# Side-chain changes in a minibinder against a ferredoxin

An arginine stands out on this ferredoxin from Hyphomicrobiales, set in a loop between a cysteine and a short hydrophobic stretch. A 90-residue minibinder is modelled against it and the surrounding surface. All structures here are predicted, and every verdict on binding is computed from them rather than measured.

Target sequence: MPTIVFIEPNGRSQPVDAPPGMTLMDAAVDCEIDGIIGACAGSCSCGTCHVYIDEPWLSRLPKRSREEDDKLDEVAAEVKRSSRMACRIMLTPQLDGMVVRVPPTQG

Starting binder: RRRYVSLIVDLGRDLEPQLEEIVRRLRELGLRRVRLAIAITDPDGFVLDWDFARISPEPGSREQVLAVFAEAAEDHPEIARAYEALRRAQ

The predicted pose of the binder on its target:
């Protein structure tokens, strides 16, 4: 079971254990991570699950799709090379220890 | 809490037994309102591709799962090789 480390906007580190096959957004919402809203229930249609992913995990994720790029144009915070939509990240044991930084604002 | 059922396919193992198991699990679920997340991993366990699919447990569930593989194969040579090997074994 991978452990994901969320860094909330206030700097707090919150480790979350999540079953494989859960999306990063669902793990964050289930654990009430500050700053991740998930208003679209995982459909990735609303831009409320923007996160920054640290290396080395960022380079091991599937590339952003055109649909994800379009949604990133709608987020409130700065879009960086590390930006992903949490609803597009499928958790597996290989992502154990992944550091996820929560942006200061969501769209 | 979860709004979907997840199915993970490992390209490092024989695909036919995994497909049989996926179809069996889909039949056990019946026609439910839960979405299915289907993820395909490389042999090291990293996700190559995943997406939500709506798959009817019956009829035609195996063909629907194969269609997910076929779509994923378009952009992923390793999935394409595994899919072709699966089709040849038929």
């Amino acid at each position: 079971m991978p452990t994901i480390v969320f860094i909330e906007p206030n700097g707090r580190s919150q480790p979350v254990d999540a079953p494989p096959g859960m999306t990063l957004m669902d793990a964050a919402v289930d654990c009430e991570i500050d700053g991740i809203i998930g208003a679209c229930a995982g459909s990735c249609s609303c831009g409320t699950c923007h996160v920054y992913i640290d290396e080395p995990w960022l380079s091991r994720l599937p590339k952003r799709s055109r649909e994800e790029d379009d949604k990133l144009d709608e987020v409130a915070a700065e879009v960086k090379r590390s930006s992903r939509m949490a609803c597009r990240i499928m958790l597996t044991p290989q992502l154990d220890g992944m550091v996820v930084r929560v942006p200061p604002t969501q769209g | 809490r979860r709004r979907y059922v997840s199915l993970i396919v490992d390209l490092g193992r024989d695909l036919e037994p995994q497909l049989e198991e996926i179809v069996r699990r889909l039949r056990e679920l019946g026609l439910r309102r839960v979405r299915l997340a289907i993820a395909i991993t490389d042999p090291d366990g990293f996700v190559l591709d995943w997406d939500f699919a709506r798959i009817s447990p019956e009829p035609g569930s195996r063909e629907q799962v194969l269609a997910v593989f076929a779509e994923a194969a378009e952009d992923h040579p390793e999935i394409a090789r595994a899919y072709e090997a699966l089709r040849r074994a038929q």

That arginine, target R88, forms a salt bridge with binder D51 and hydrogen bonds with binder W50. Binder Y4 and S6 meet the target between G21 and D26, while binder D44, F46 and V47 together reach target R60, P62, M90 and Q94. This design is the current lead at the outset.

## Candidate 1: S6->G

Binder S6, on the first strand, rests against target G21 and hydrogen bonds to its backbone. With glycine in its place, the candidate ranks far lower than the current lead. No reliable binding pose emerges. Glycine has no hydroxyl and makes a strand more flexible, and either could account for the loss.

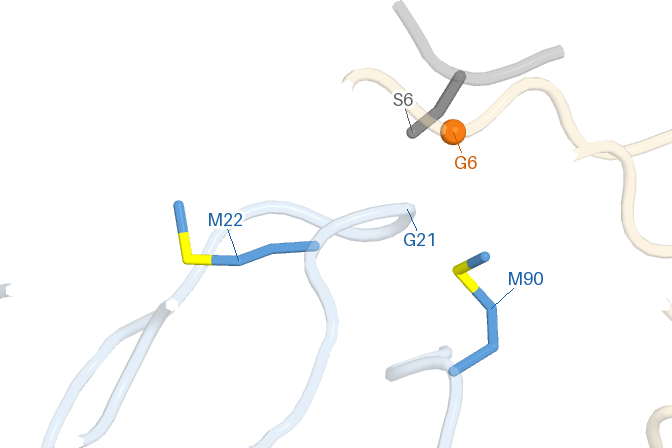
S6->G near target G21, M22 and M90, with the old side chain in gray, the new residue in orange and target residues in blue. In every panel, a dashed line is a polar contact in that particular model; the discussion ignores those that don't recur across predictions.

## Candidate 2: D44->G and D51->S

Two binder aspartates change: D44, whose backbone hydrogen bonds to target Q94 from a loop, and D51, the third-strand partner of target R88. The pair is predicted to be very harmful, and the binder's placement becomes uncertain. Serine cannot keep the salt bridge and glycine may loosen the loop, but their effects cannot be separated.

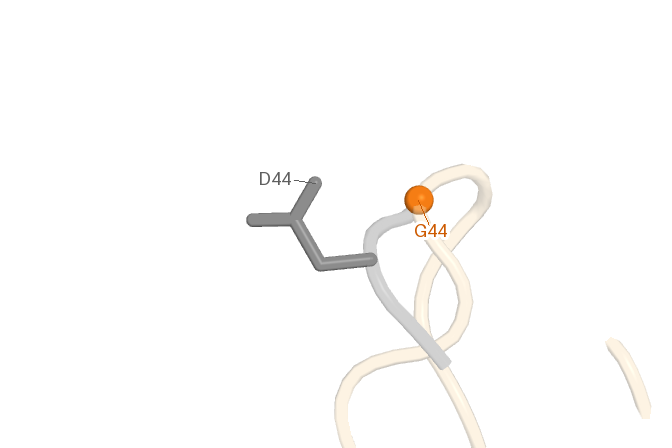
D44->G, with no target residue close enough to be drawn.

## Candidate 3: W50->Q and S56->E

Binder W50, on the third strand, lies against target T23, R88 and M90 and shares hydrogen bonds with R88. Binder S56 sits in a loop with no consistent target contact. Changed to glutamine and glutamate, they give a design that ranks much worse and has no dependable pose. Loss of the broad indole ring is a plausible cause, though the added charge may contribute.

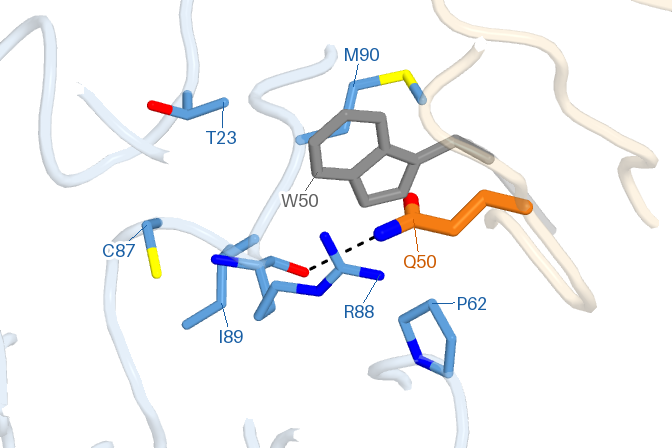
W50->Q among target T23, P62, R88 and M90.

## Candidate 4: W50->R

Here binder W50 changes alone, so arginine replaces the ring that spans target T23, R88 and M90. The candidate ranks far lower. Its position on the target is unresolved. Arginine is long, but it probably cannot reproduce the flat packing surface of tryptophan, and it would bring a positive charge close to target R88.

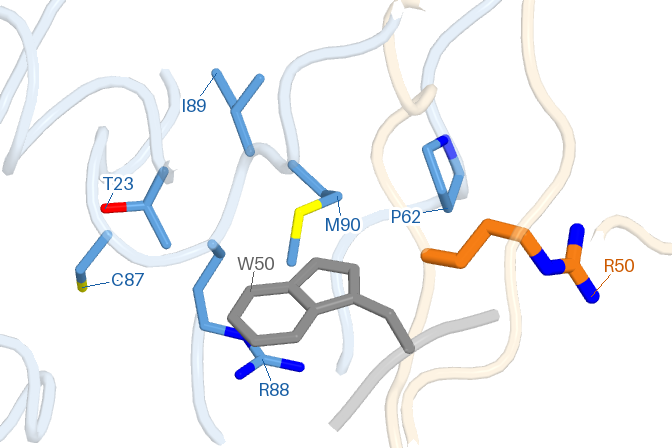
W50->R laid onto the earlier design's pose, near target T23, P62, R88 and M90.

## Candidate 5: G45->H and L48->Y

Binder G45, in a loop, only grazes target T92 and Q94, and binder L48, on the third strand, has slight contact with target P62. Putting rings at both positions is predicted to be strongly harmful. No trustworthy complex results. The loop may need glycine's backbone freedom, or either ring may crowd its neighbours.

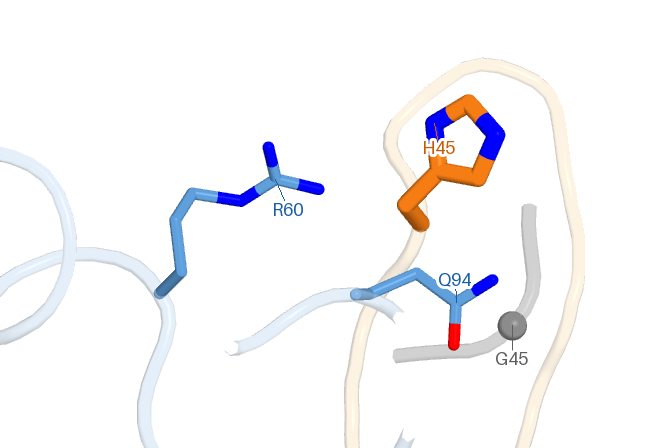
G45->H laid onto the earlier design's pose, beside target R60 and Q94.

## Candidate 6: S6->D

Aspartate replaces the binder serine that hydrogen bonds to the backbone of target G21. This ranks lower than the current lead, with a pose too uncertain to read contacts from. If serine donates its hydrogen bond to a backbone carbonyl, a charged aspartate could not substitute, since it only accepts such bonds.

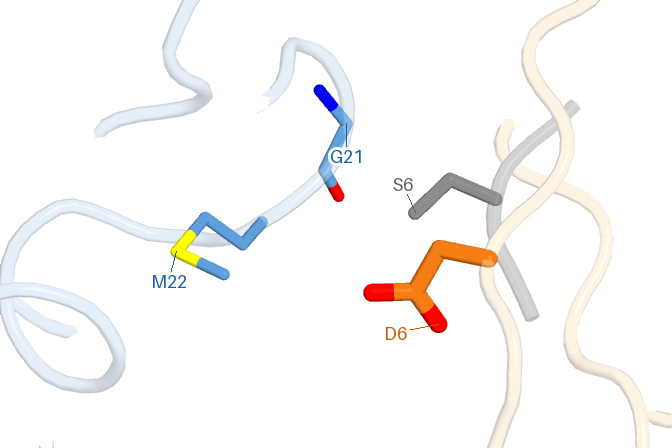
S6->D next to target G21 and M22.

## Candidate 7: Y4->N

Binder Y4 reaches from a loop to lie against target M22 and D26, hydrogen bonding to D26 and to the backbone of T23. The asparagine version ranks far worse. It finds no well-defined placement. Asparagine can form hydrogen bonds, but it is probably too short to reach the same partners, and it has no ring to cover target M22.

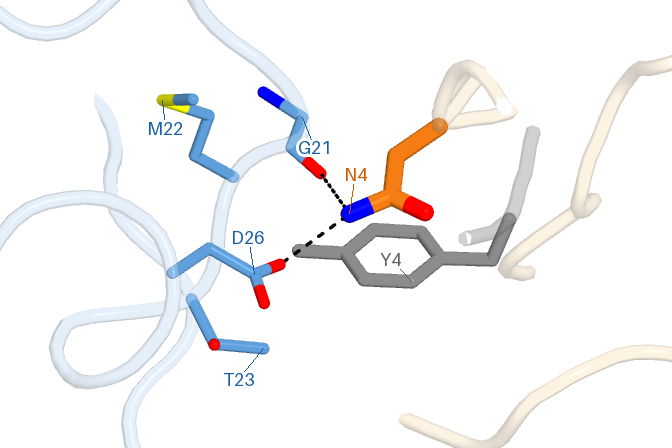
Y4->N with target G21, M22, T23 and D26.

## Candidate 8: Y4->L

The same binder tyrosine, in contact with target M22, T23 and D26, now becomes leucine. The change is predicted to be very harmful and leaves the docking in doubt. Taken with the asparagine result, this suggests that the site favors tyrosine's combination of reach, aromatic surface and a polar tip.

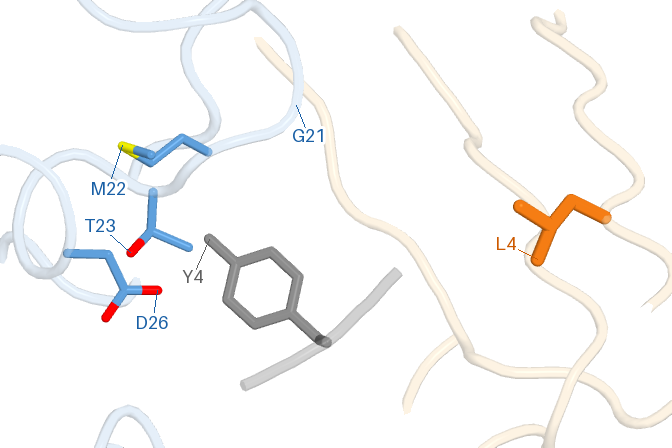
Y4->L laid onto the earlier design's pose, with target G21, M22, T23 and D26.

## Candidate 9: D44->K and F46->W

Both changes fall in one binder loop, where the backbone of D44 hydrogen bonds to target Q94 and F46 leans on target R60 and Q94. The candidate ranks far higher and becomes the current lead, so both changes carry forward.

Binder K44 keeps the backbone hydrogen bond, which needs no particular side chain, and W46 meets the same residues as the phenylalanine. The larger ring may cover target R60 and Q94 more fully, and lysine may suit a target that is acidic overall. Neither change is tested alone, so the credit stays with the pair.

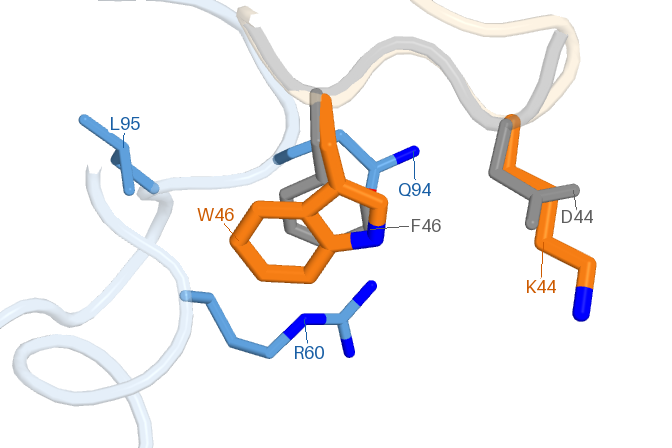
F46->W and D44->K near target R60, Q94 and L95.

## Candidate 10: L48->M

Methionine replaces binder L48, which only brushes target P62. Against the new lead, this ranks much lower, and no clear pose is found. So marginal a contact does not explain the drop. Branched leucine may support the binder's third strand better than flexible methionine does.

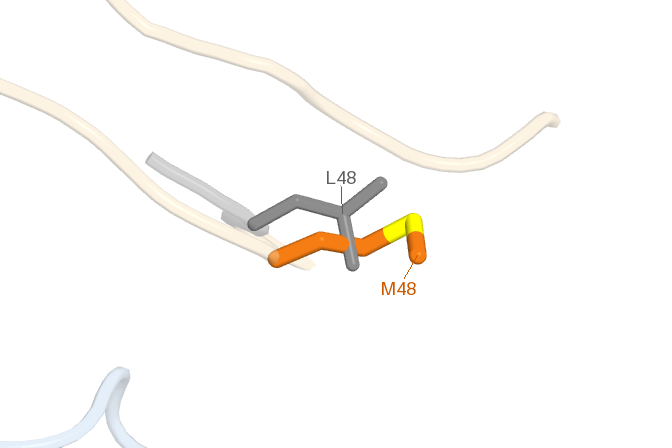
L48->M, with no target residue near enough to show.

## Candidate 11: R3->E

In the current lead, binder R3 extends from a loop to a target helix, lying against D26 and forming a salt bridge with D30. Reversing its charge is predicted to be highly harmful. The new glutamate holds no consistent contact with the target, most likely because those aspartates repel it.

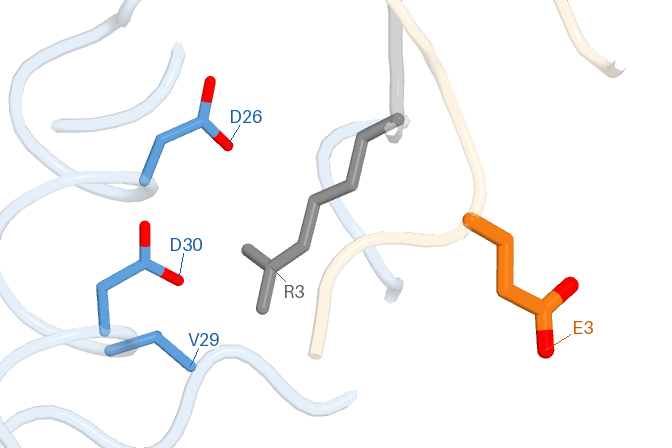
R3->E beside target D26, V29 and D30.

## Candidate 12: R3->K and I8->A

Lysine replaces the binder arginine at target D26 and D30, while alanine replaces binder I8, a first-strand residue that just reaches target G21. Together they rank far worse. The complex is poorly defined even though the positive charge remains. Lysine may pair less well than arginine's forked tip, or alanine may leave a gap at the strand, and this candidate cannot tell the two apart.

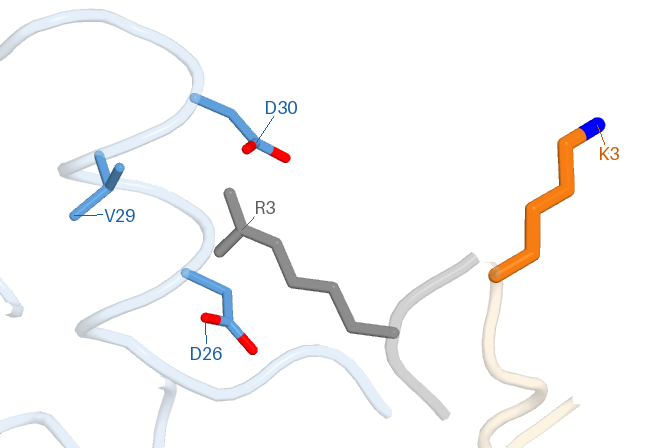
R3->K laid onto the earlier design's pose, near target D26, V29 and D30.

## Candidate 13: W50->S

Serine takes the place of binder W50 over target T23, R88 and M90. The result ranks much lower, without a credible docked arrangement. Glutamine, arginine and serine differ in size and charge, but all lack the indole. Its packing surface and ring NH are the likeliest missing features.

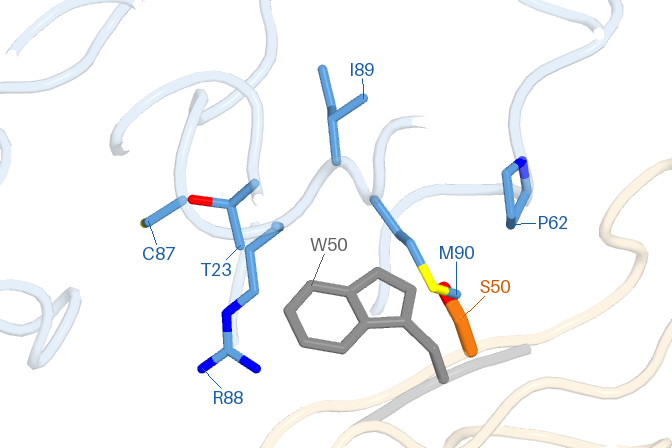
W50->S among target T23, P62, R88 and M90.

## Candidate 14: R3->E and W46->T

This candidate changes binder R3, at target D26 and D30, along with binder W46, at target R60 and Q94. It ranks far worse than the current lead and cannot be placed with confidence. R3->E is already very harmful alone, so the cost of exchanging the ring for threonine remains unknown.

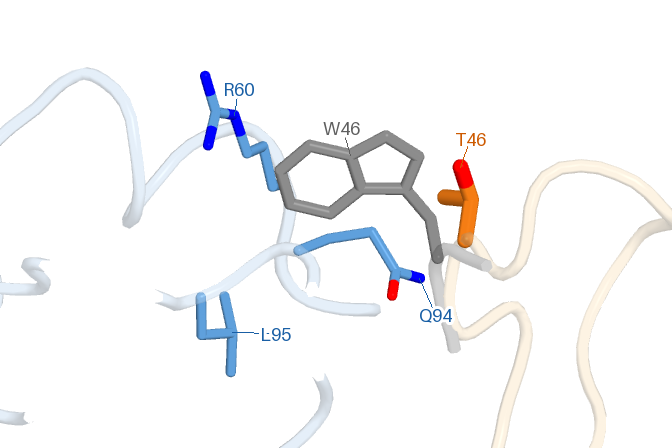
W46->T near target R60, Q94 and L95.

## Candidate 15: I8->F

Binder I8, with its glancing contact at target G21, becomes phenylalanine. The change is predicted to be helpful, and it joins K44 and W46 in the current lead.

Binder F8 settles against target P20, G21, M90 and T92, and binder W46 gains a hydrogen bond to target Q94. The ring appears to bridge two target loops, filling space that the shorter isoleucine leaves open. The extra hydrogen bond may reflect a small adjustment in how the binder sits.

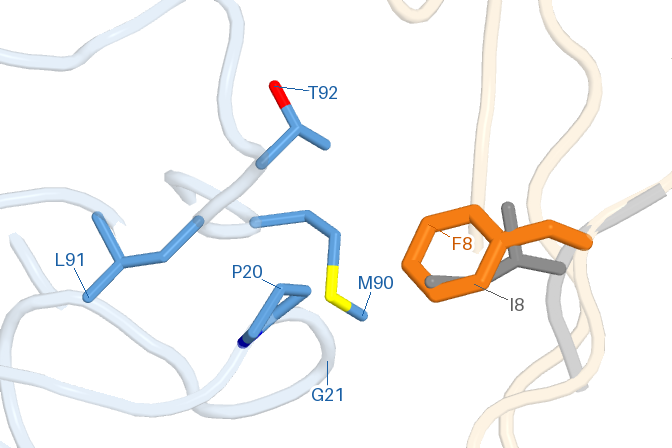
I8->F with target P20, G21, M90, L91 and T92.

## Candidate 16: R33->E

Binder R33 lies in a loop and has no lasting contact with the target. With glutamate there, the design ranks far lower. Binder E33 likewise has no regular partner, but elsewhere binder R2 gains a salt bridge with target D30 and binder W46 loses its hydrogen bond to target Q94. These contacts hardly explain so large a drop. Longer-range repulsion from the acidic target is one possibility.

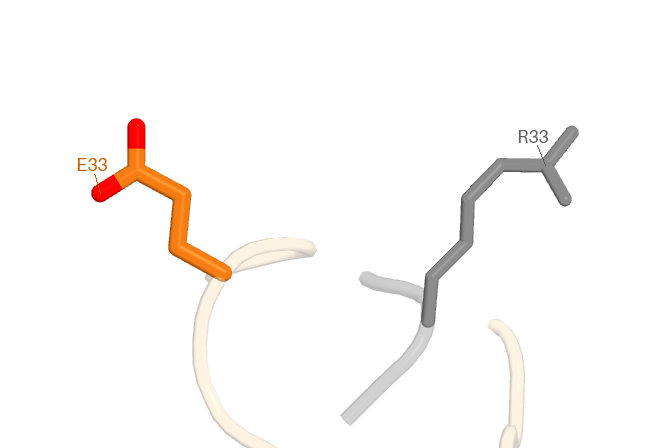
R33->E with the old binder laid onto the new pose, and no target residue close enough to be drawn.

## Candidate 17: S6->G

Glycine again replaces binder S6 and its hydrogen bond to the backbone of target G21, now in a binder carrying F8, K44 and W46. This candidate ranks much worse than the current lead.

Binder G6 only skims target P20. Binder Y4 loses its hydrogen bonds to target T23 and D26, along with its packing against D26. Meanwhile binder R35 forms a salt bridge with target D26, and binder A37 meets target M90. The interface seems to shift, suggesting that the serine helps hold the nearby tyrosine in register.

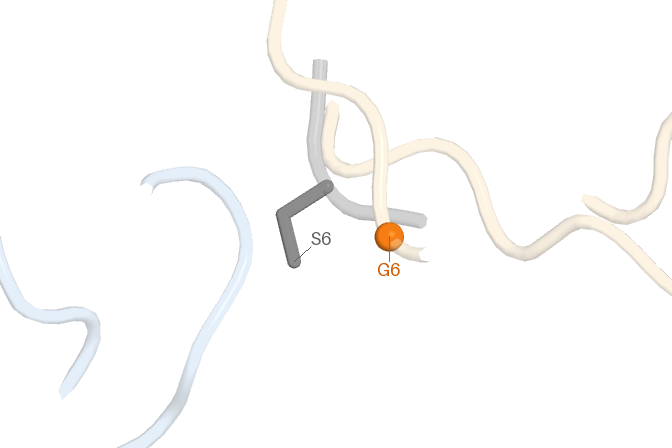
S6->G with the old binder laid onto the new pose, and no target residue within drawing range.

## The design with I8->F, D44->K and F46->W

Candidate 15 is the best overall. It ranks far higher than the starting design, and its interface is predicted with confidence.

Final binder: RRRYVSLFVDLGRDLEPQLEEIVRRLRELGLRRVRLAIAITDPKGWVLDWDFARISPEPGSREQVLAVFAEAAEDHPEIARAYEALRRAQ

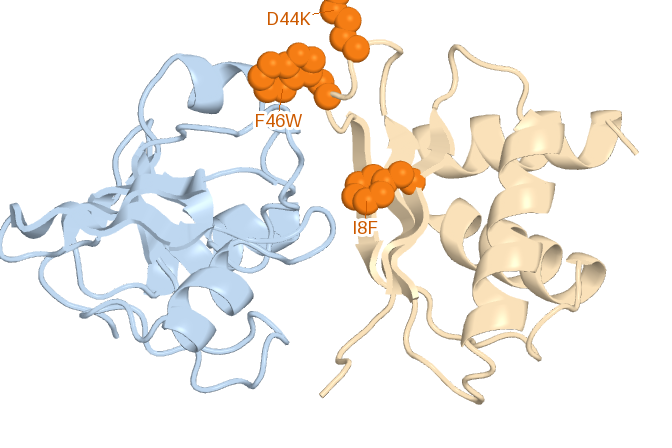
The whole final complex, with the target in pale blue, the binder in pale orange and the side chains from I8->F, D44->K and F46->W as orange spheres.

## What this target wants

The predictions favor aromatic side chains spread across the target's loops and located by hydrogen bonds. On the binder, that means tryptophan at position 50 over target T23, R88 and M90, tyrosine at 4 against target M22, T23 and D26, and phenylalanine at 8 between the target loops bearing G21 and M90. Binder position 6 is best served by serine, whose small hydroxyl reaches the backbone of target G21. Tryptophan at binder position 46, against target R60 and Q94, is favored together with lysine at 44.

The preferred design also matches local charges, with binder R3 facing target D26 and D30 and binder D51 facing target R88, although D51 is never changed alone. The predictions argue against glutamate at binder positions 3 and 33, glycine or aspartate at 6, and removing the rings at 4 and 50. They also favor keeping binder L48 and, less certainly, G45, even though both have little direct contact with the target.